# Reviewing a helical minibinder for glycine cleavage system H protein 3

The target is glycine cleavage system H protein 3 from Bacillota, possibly a single domain of the full protein. The site is a patch of strands and adjoining loops that mixes charged side chains with nonpolar surface.

Target sequence: MARVMMCEFPDDLWYDVELDVWVKRLEDNTVLLGMTDPAQTRAGKILQIRARVGKVVGAGKSVATVESGKWVGPITSPLQGKVLRLNPAVAEDPNVINRSPYEEGWIVQMEPSSQEWPQGNLLPADQAVPLFEQKLREEGLTCLRCIPSDESNPGAV

Starting 65-residue binder: GPISEAEFYKLKGAFFQLITNKEITLEKAEKVFDALMEQGKKLDFDDEELDFMAKILRRKMAELQ

A model of the two together, with the target as the first chain:
């Protein structure tokens, strides 16, 4: 587990630094996709999400639309694949993304169109973390965890 | 020509911010909403995805009243 600017980055994940997402390979050759700790911090408390379940998406295309109190935007896939399902825990309580972005808060499971690895701009943690550090320091972002009753970044730009 | 999906999300996010910050009137927001949703219809979104996005924006626009 690497930590920079209070942001956590598990060692066993793949990251797309530009898209601000993580990917975990599963033994059945599917992947989990989620928001990084900086991404969930920047967004604030996630209120709603709709995933494109059943759709084949290209690299750089959205798998879901997310709304927080201060932000609406895409979760973007770093790879081409089919969106198999939305995490039931996220569907029931989207705020789990803020509380546990890397574990309980995974967003979609995908079937990649190719088993070639790594794909696109995905980097292992030891290569991604220094790039995240530079980006976080330039932005001045410090990661936050959602607090149960009122967890949001209070309007900071 | 039609905008890209990435450009669409950028425009939607910027519009959401204008509403949140009360930097747009309801009358102007209605026009921007219509234009934005027309652009979304030209992209690879199904009706349920467009409806979800519209409901988010409409709920937010109600704060301008």
């Amino acid at each position: 587990m690497a930590r920079v600017m209070m942001c956590e980055f598990p060692d066993d994940l793949w990251y797309d630094v530009e898209l601000d997402v993580w990917v975990k390979r599963l033994e059945d050759n599917t992947v989990l996709l989620g928001m990084t700790d900086p991404a969930q911090t920047r967004a604030g408390k996630i209120l709603q999400i709709r995933a494109r379940v059943g759709k084949v998406v290209g690299a750089g295309k959205s798998v879901a639309t997310v709304e927080s109190g201060k932000w609406v935007g895409p979760i973007t896939s770093p790879l081409q694949g089919k969106v198999l399902r939305l995490n039931p825990a996220v569907a029931e309580d989207p705020n789990v993304i803020n509380r546990s972005p890397y574990e309980e808060g995974w967003i979609v499971q995908m079937e990649p169109s190719s088993q070639e690895w790594p794909q696109g701009n995905l980097l292992p943690a030891d290569q991604a973390v220094p790039l995240f550090e530079q980006k976080l320091r330039e932005e001045g972002l410090t990661c936050l965890r959602c607090i149960p009753s009122d967890e949001s970044n209070p309007g900071a730009v | 020509g039609p905008i890209s999906e990435a450009e669409f999300y950028k425009l939607k996010g910027a519009f959401f911010q204008l509403i949140t910050n009360k930097e747009i009137t309801l009358e102007k927001a209605e026009k921007v909403f219509d234009a934005l949703m027309e652009q979304g219809k030209k992209l690879d979104f199904d009706d349920e995805e467009l409806d979800f996005m519209a409901k988010i924006l409409r709920r937010k626009m109600a704060e301008l009243q």

The binder meets the site with its first and third helices and the loop leading into the third. On the target, Arg50, Arg52 and Lys55 offer positive charge, Glu67 offers negative charge, and Thr65, Trp71, Val72 and Pro74 provide surface to pack against. Every structure and outcome here is computed, and none has been measured in a laboratory.

## The periphery and the third helix

The first candidate carries Thr25→Ser, and its predicted binding is on par with that of the starting design. Neither side chain makes a lasting contact with the target from this binder loop, so the lost methyl group probably matters little. Thr25 stays.

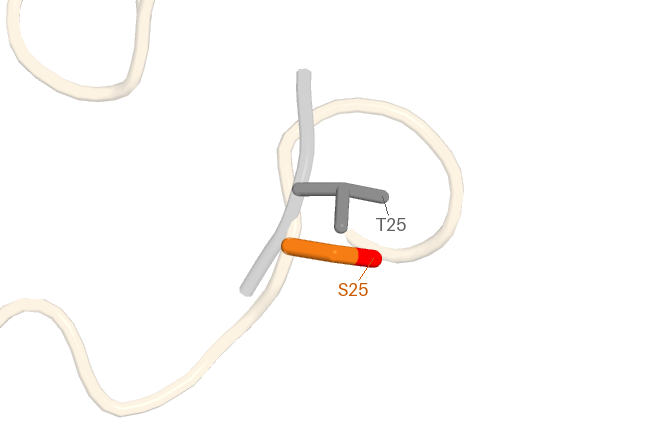
Thr25→Ser, with the old side chain gray and the new one orange; target residues, blue in these close-ups, are too distant to appear here. Here and below, any dashes link polar atoms that lie close in one sampled model; the discussion ignores those that don't recur across predictions.

With Glu48→Asn + Ile56→Ala + Arg59→Lys, the binder's predicted hold loosens sharply. In the starting design, these third-helix residues work together: Glu48 forms a salt bridge with target Arg50, Ile56 rests against target Glu67 and Val72, and Arg59 pairs with that same glutamate. The changes remove a charge, trim a hydrophobic side chain and shorten a basic one. No reliable complex emerges, and the cost cannot be divided among them.

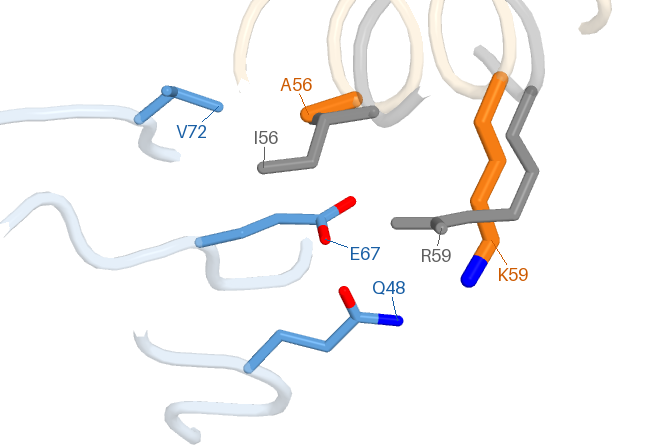
Ile56→Ala and Arg59→Lys, shown with target Gln48, Glu67 and Val72.

If Glu48→Tyr is made alone, binding is likely to be far poorer. The binder gives up its charge pairing with target Arg50 and can no longer be placed with confidence. Either the missing charge or the added ring could be responsible.

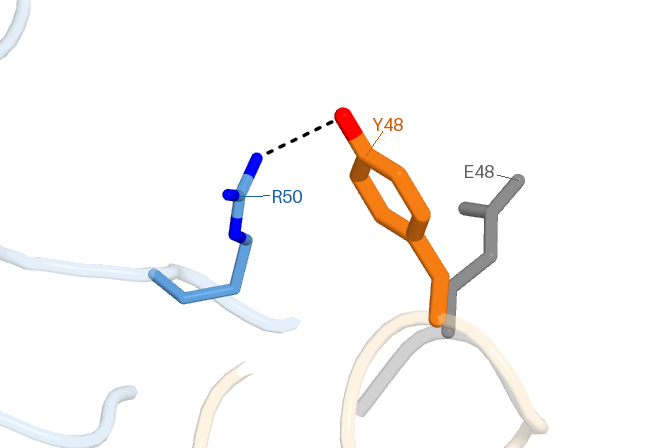
Glu48→Tyr beside target Arg50.

Applied to the starting design, Asp44→Tyr + Glu49→Val + Ile56→Tyr strongly disfavors binding in the prediction. Asp44, in the binder's loop, bonds through backbone atoms to target Arg52 and Lys55 and forms a salt bridge with the latter. Binder Glu49 lies along target Arg52 and pairs with its charge. Removing both acids while enlarging position 56 plausibly harms both charge and shape matching, though the resulting arrangement is too uncertain to inspect.

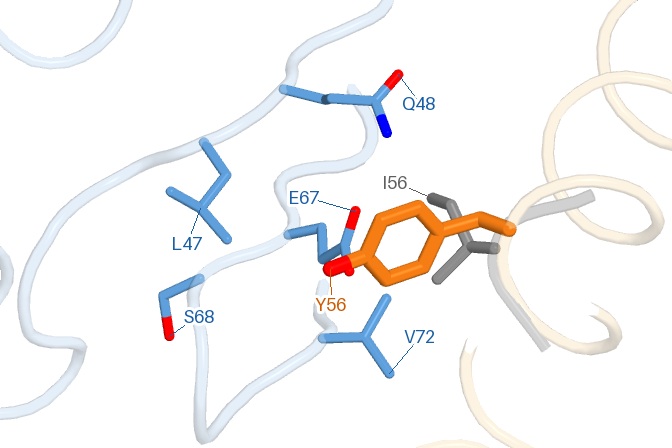
Ile56→Tyr, overlaid on the earlier design's pose, with target Leu47, Gln48, Glu67, Ser68 and Val72.

## Where the two helices meet the strands

In the Glu5→Lys + Ile56→Thr candidate, the modelled hold is much weaker. Glu5, on the binder's first helix, forms a salt bridge with target Arg52 and a hydrogen bond to target Ser62. Lysine would bring like charges together, while threonine offers less nonpolar surface to target Val72. Either could explain why no dependable binding mode is found.

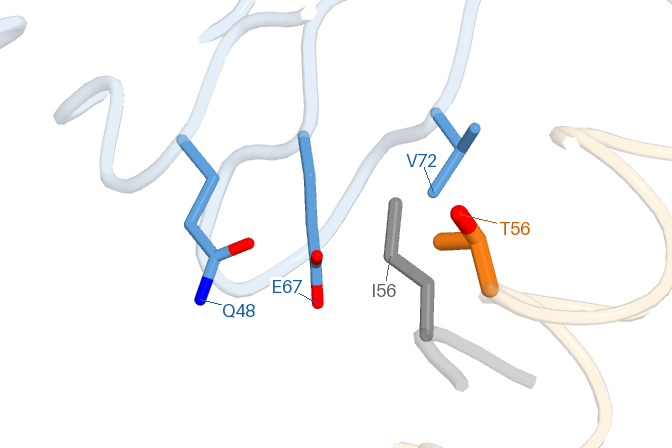
Ile56→Thr with target Gln48, Glu67 and Val72.

Next comes Tyr9→Leu + Phe52→Thr, whose predicted binding falls far below the starting design's. Binder Tyr9 hydrogen-bonds to target Ser62 and Thr65 and also covers Gly73 and Pro74. Binder Phe52 spreads across target Gln48, Ile49, Arg50 and Thr65. Losing both rings probably hollows out the interface, but the unsettled model cannot show which loss matters more. The starting design remains the best so far.

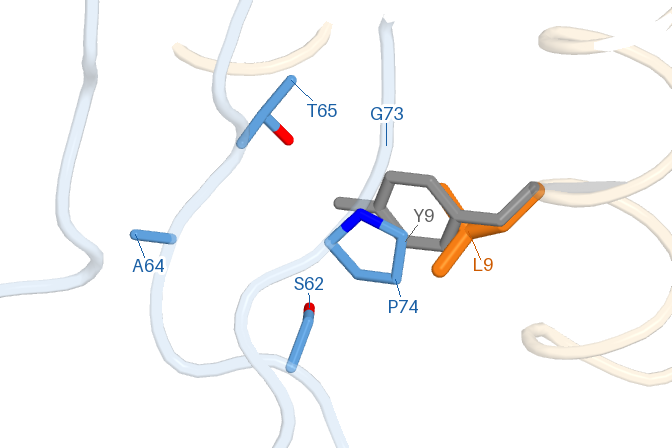
Tyr9→Leu, overlaid on the earlier design's pose, with target Ser62, Thr65, Gly73 and Pro74.

Provided Tyr9→Phe + Gly13→Ala + Leu43→Asn is present, the hold is expected to tighten. Binder Phe9 keeps the tyrosine's packing without its hydrogen bonds. Ala13 grazes target Trp71 as well as the Val72 that glycine brushed, and alanine generally stabilizes a helix better. Position 43, on the second helix, has no persistent target contact before or after.

Elsewhere, binder Glu5 gains packing against target Lys61, while binder Gln17 loses a hydrogen bond to the backbone of target Lys70 and binder Asp44 loses its salt bridge. No single change can take the credit, and all three are carried forward.

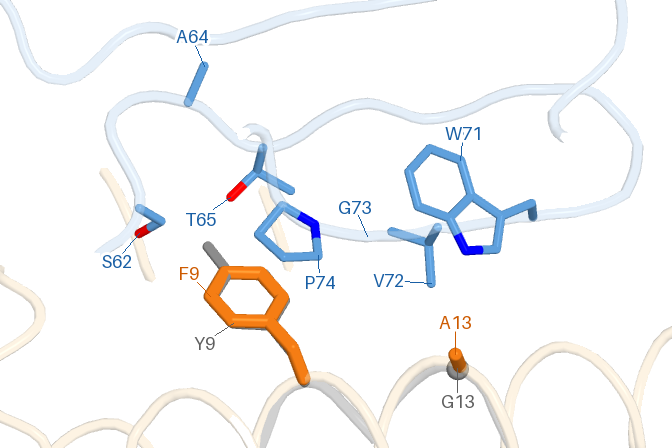
Tyr9→Phe and Gly13→Ala with target Ser62, Thr65, Trp71, Val72 and Pro74.

## The face of the first helix

If Phe9→Leu + Lys12→Arg is added, binding is likely to be better. Binder Leu9 retains only the contact with target Pro74. Where Lys12 had only skimmed target Thr65 and Val72, Arg12 packs against both and hydrogen-bonds to Thr65. Binder Glu5 loses its Lys61 packing and a Ser62 hydrogen bond, and binder Ile56 parts from target Val72.

The smaller leucine may leave room for arginine to settle, although the changes are not tested separately here. Leucine's acceptability also casts suspicion on Phe52→Thr in the earlier pairing, albeit in a different background. This becomes the best design so far.

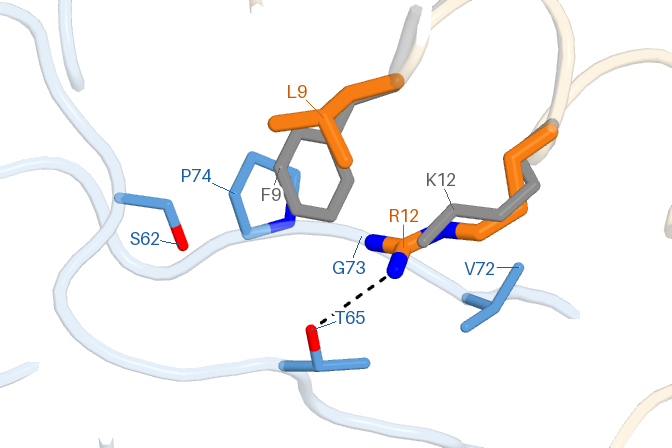
Phe9→Leu and Lys12→Arg with target Ser62, Thr65, Val72 and Pro74.

Applied to that design, Ala13→Tyr + Phe16→Tyr + Gln17→Trp is predicted to disfavor binding heavily. Binder Phe16 lies against target Glu67, Lys70, Trp71 and Val72, while Ala13 and Gln17 make only glancing contact with target Val72 and Lys70, respectively. Enlarging all three may overcrowd this face, though there is no trustworthy structure to confirm it.

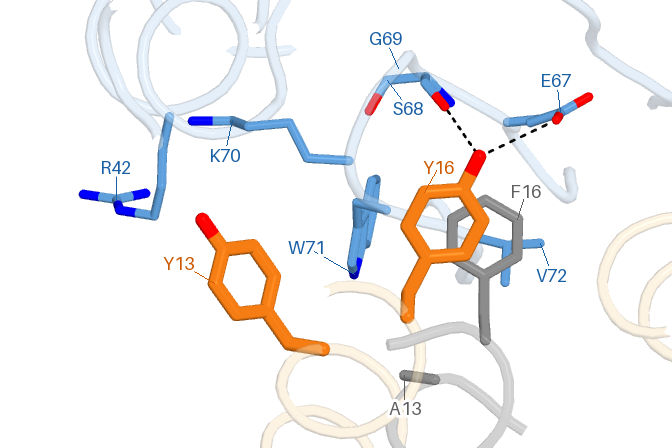
Phe16→Tyr and Ala13→Tyr with target residues including Glu67, Lys70, Trp71 and Val72.

## The charged contacts and their neighbors

In the Asp44→Glu candidate, the computed hold is essentially unchanged. The binder's loop loses its backbone hydrogen bond to target Arg52, and the longer acid only brushes target Lys55. Binder Glu49 picks up a salt bridge with that lysine, which may compensate. The change is not kept.

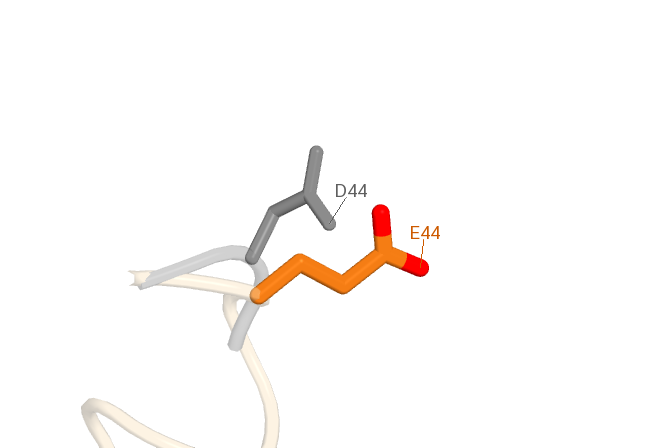
Asp44→Glu, with no target residue near enough to draw.

For Glu49→Pro + Arg59→Met, predicted binding is much weaker than that of the best design so far. The binder's salt bridges from these positions to target Arg52 and Glu67 both vanish. Pro49 makes only marginal contact with target Arg50 and Thr65, as does Met59 with target Gln48. Proline may also distort the third helix.

Binder Arg12 leaves target Thr65, and binder Glu5 loses its bond to the backbone of target Ser62. New salt bridges, from binder Glu5 to target Lys61 and binder Asp51 to target Arg50, apparently do not make up the loss.

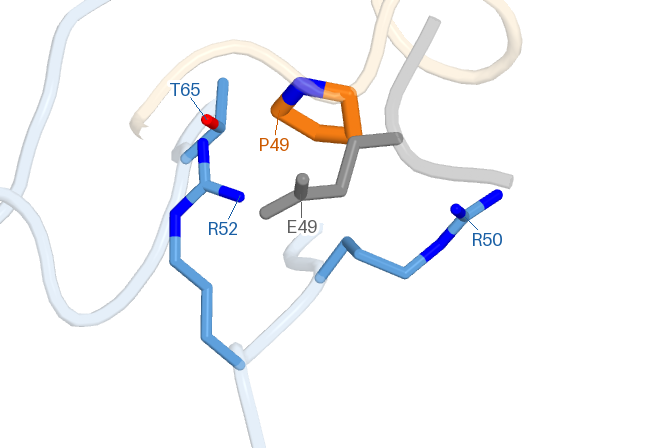
Glu49→Pro with target Arg50, Arg52 and Thr65.

With Arg12→Asn + Arg59→Tyr, the hold is expected to loosen greatly, and no convincing complex forms. Asparagine is probably too short to reproduce binder Arg12's contacts with target Thr65 and Val72, and tyrosine cannot form a salt bridge with target Glu67. Their separate effects are unknown.

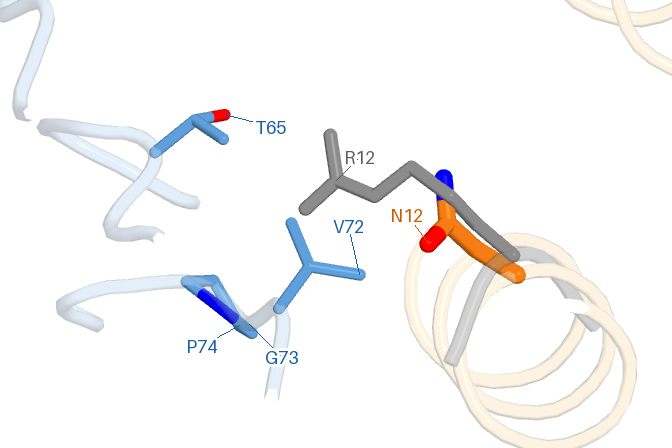
Arg12→Asn, overlaid on the earlier design's pose, with target Thr65, Val72, Gly73 and Pro74.

If Glu5→Phe is made, binding is likely to be far poorer. The glutamate paired with target Arg52 and bonded to the backbone of target Ser62, whereas the ring scarcely reaches Ser62. Binder Glu49 also trades its Arg52 salt bridge for a hydrogen bond to target Thr65. One change thus costs the arginine both acidic partners, suggesting that Glu5 helps organize this corner.

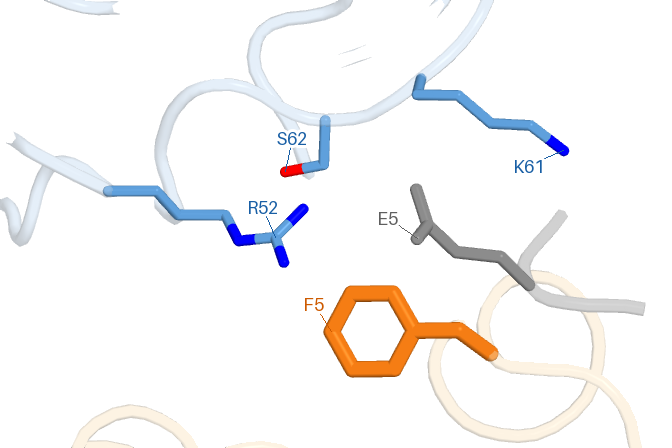
Glu5→Phe with target Arg52, Lys61 and Ser62.

Applied to the best design so far, Asp44→Gly favors binding in the model. The loop's backbone hydrogen bond to target Arg52 fades to a light touch, binder Glu5 regains its packing against target Lys61, and binder Phe16 loses contact with target Glu67. These contacts do not clearly explain the gain. Glycine may let the loop adopt a less strained shape, an option that neither aspartate nor glutamate offers as readily. Gly44 is carried forward.

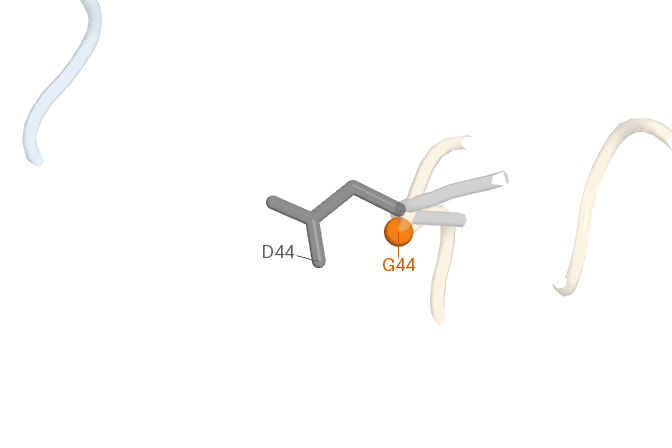
Asp44→Gly, with no target residue within drawing range.

In the Glu48→Gly candidate, the predicted hold is about the same. A backbone hydrogen bond replaces the salt bridge to target Arg50. Binder Phe16 gains contact with target Glu67 and Gly69, and binder Lys60 bonds to the backbone of that glycine. The charge at position 48 therefore looks dispensable in this background, which suggests that tyrosine's bulk contributed to its earlier cost. Glu48 stays.

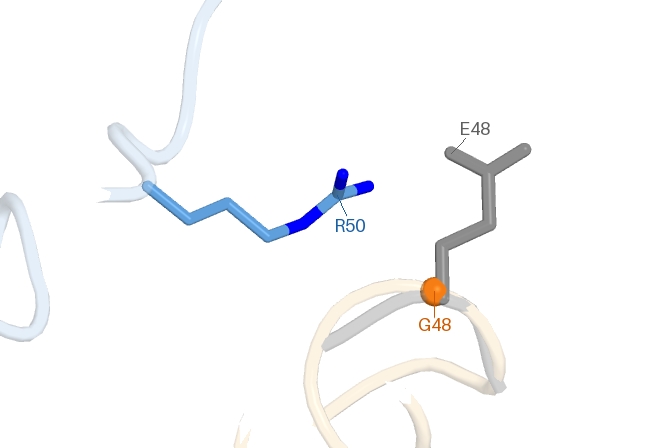
Glu48→Gly beside target Arg50.

The candidate with Leu9→Phe + Lys31→Ile + Glu48→Gly has weaker predicted binding than the best design so far. Binder Phe9 adds target Ser62 to the Pro74 contact, and Phe16 again gains target Glu67 and Gly69, but Gly48 now only grazes target Arg50. Position 31, on the second helix, stays clear of the interface. Since Gly48 alone is neutral, the other changes or the combination probably account for the decline.

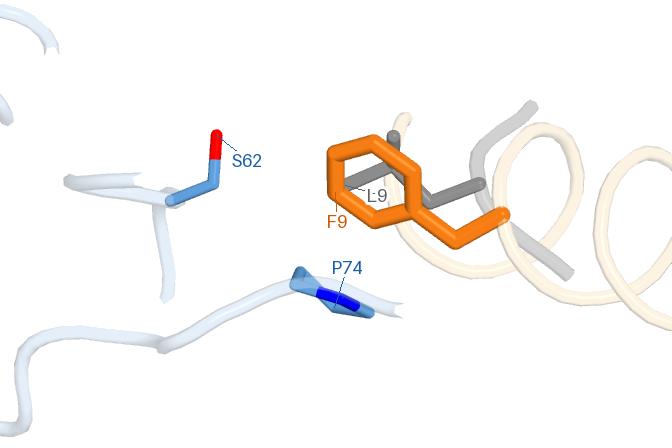
Leu9→Phe with target Ser62 and Pro74.

Provided Glu5→Trp is present, the modelled hold loosens drastically, leaving the binder's placement uncertain. Tryptophan replaces an acid that engages target Arg52, Lys61 and the Ser62 backbone. As with phenylalanine, a large neutral ring appears to be a poor substitute at this polar, positively charged corner.

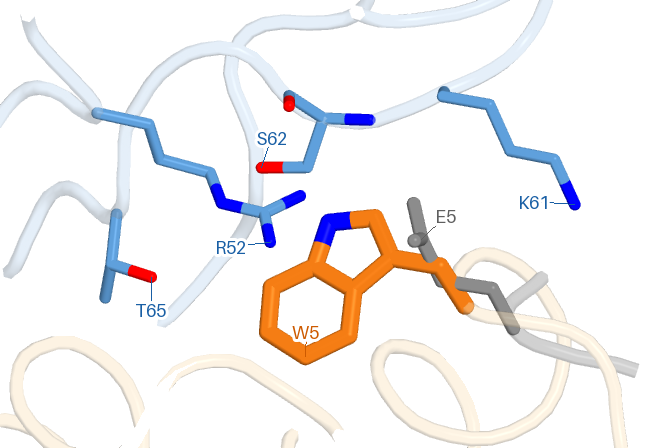
Glu5→Trp, overlaid on the earlier design's pose, with target Arg52, Lys61, Ser62 and Thr65.

## The whole interface

The best design overall differs from the start by Tyr9→Leu + Lys12→Arg + Gly13→Ala + Leu43→Asn + Asp44→Gly. Its predicted binding is far better, and its interface is modelled with confidence.

Final sequence: GPISEAEFLKLRAAFFQLITNKEITLEKAEKVFDALMEQGKKNGFDDEELDFMAKILRRKMAELQ

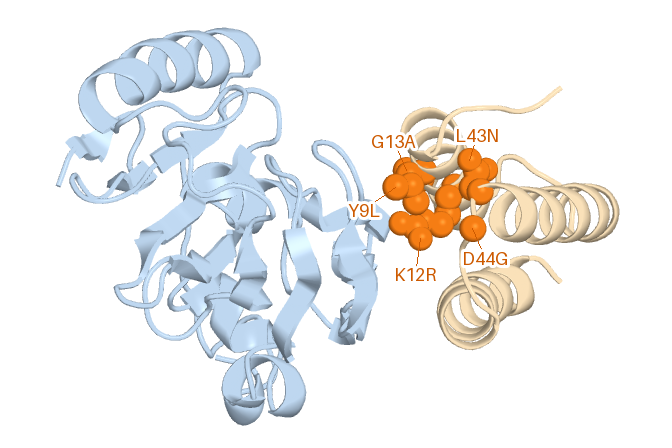
The final complex, with the target pale blue, the binder pale orange and the side chains that differ from the start as orange spheres.

The predictions favor acids facing the target's basic residues. Binder Glu5 has the clearest support, sharing target Arg52 with Glu49 while binder Phe45 packs against it. Binder Asp46 pairs with target Lys55, and binder Glu48 with target Arg50, although glycine is tolerated at 48. Across the site, binder Arg59 complements target Glu67.

For packing, the predictions favor binder Leu9 on target Pro74 together with a long, hydrogen-bonding Arg12 over target Thr65 and Val72. Binder Phe16 covers target Lys70 through Val72, Phe52 spans target Gln48 through Arg50 and Thr65, and Ile56 rests on target Glu67. These positions and Arg59 are only ever changed in combinations, so their individual importance is less certain. Glycine is preferred at loop position 44.

The changes most clearly disfavored are aromatic rings at binder position 5 and tyrosine at 48. Combined changes also argue against enlarging positions 13, 16 and 17 together, shrinking the third helix's hydrophobic residues, or removing the charges at 49 and 59.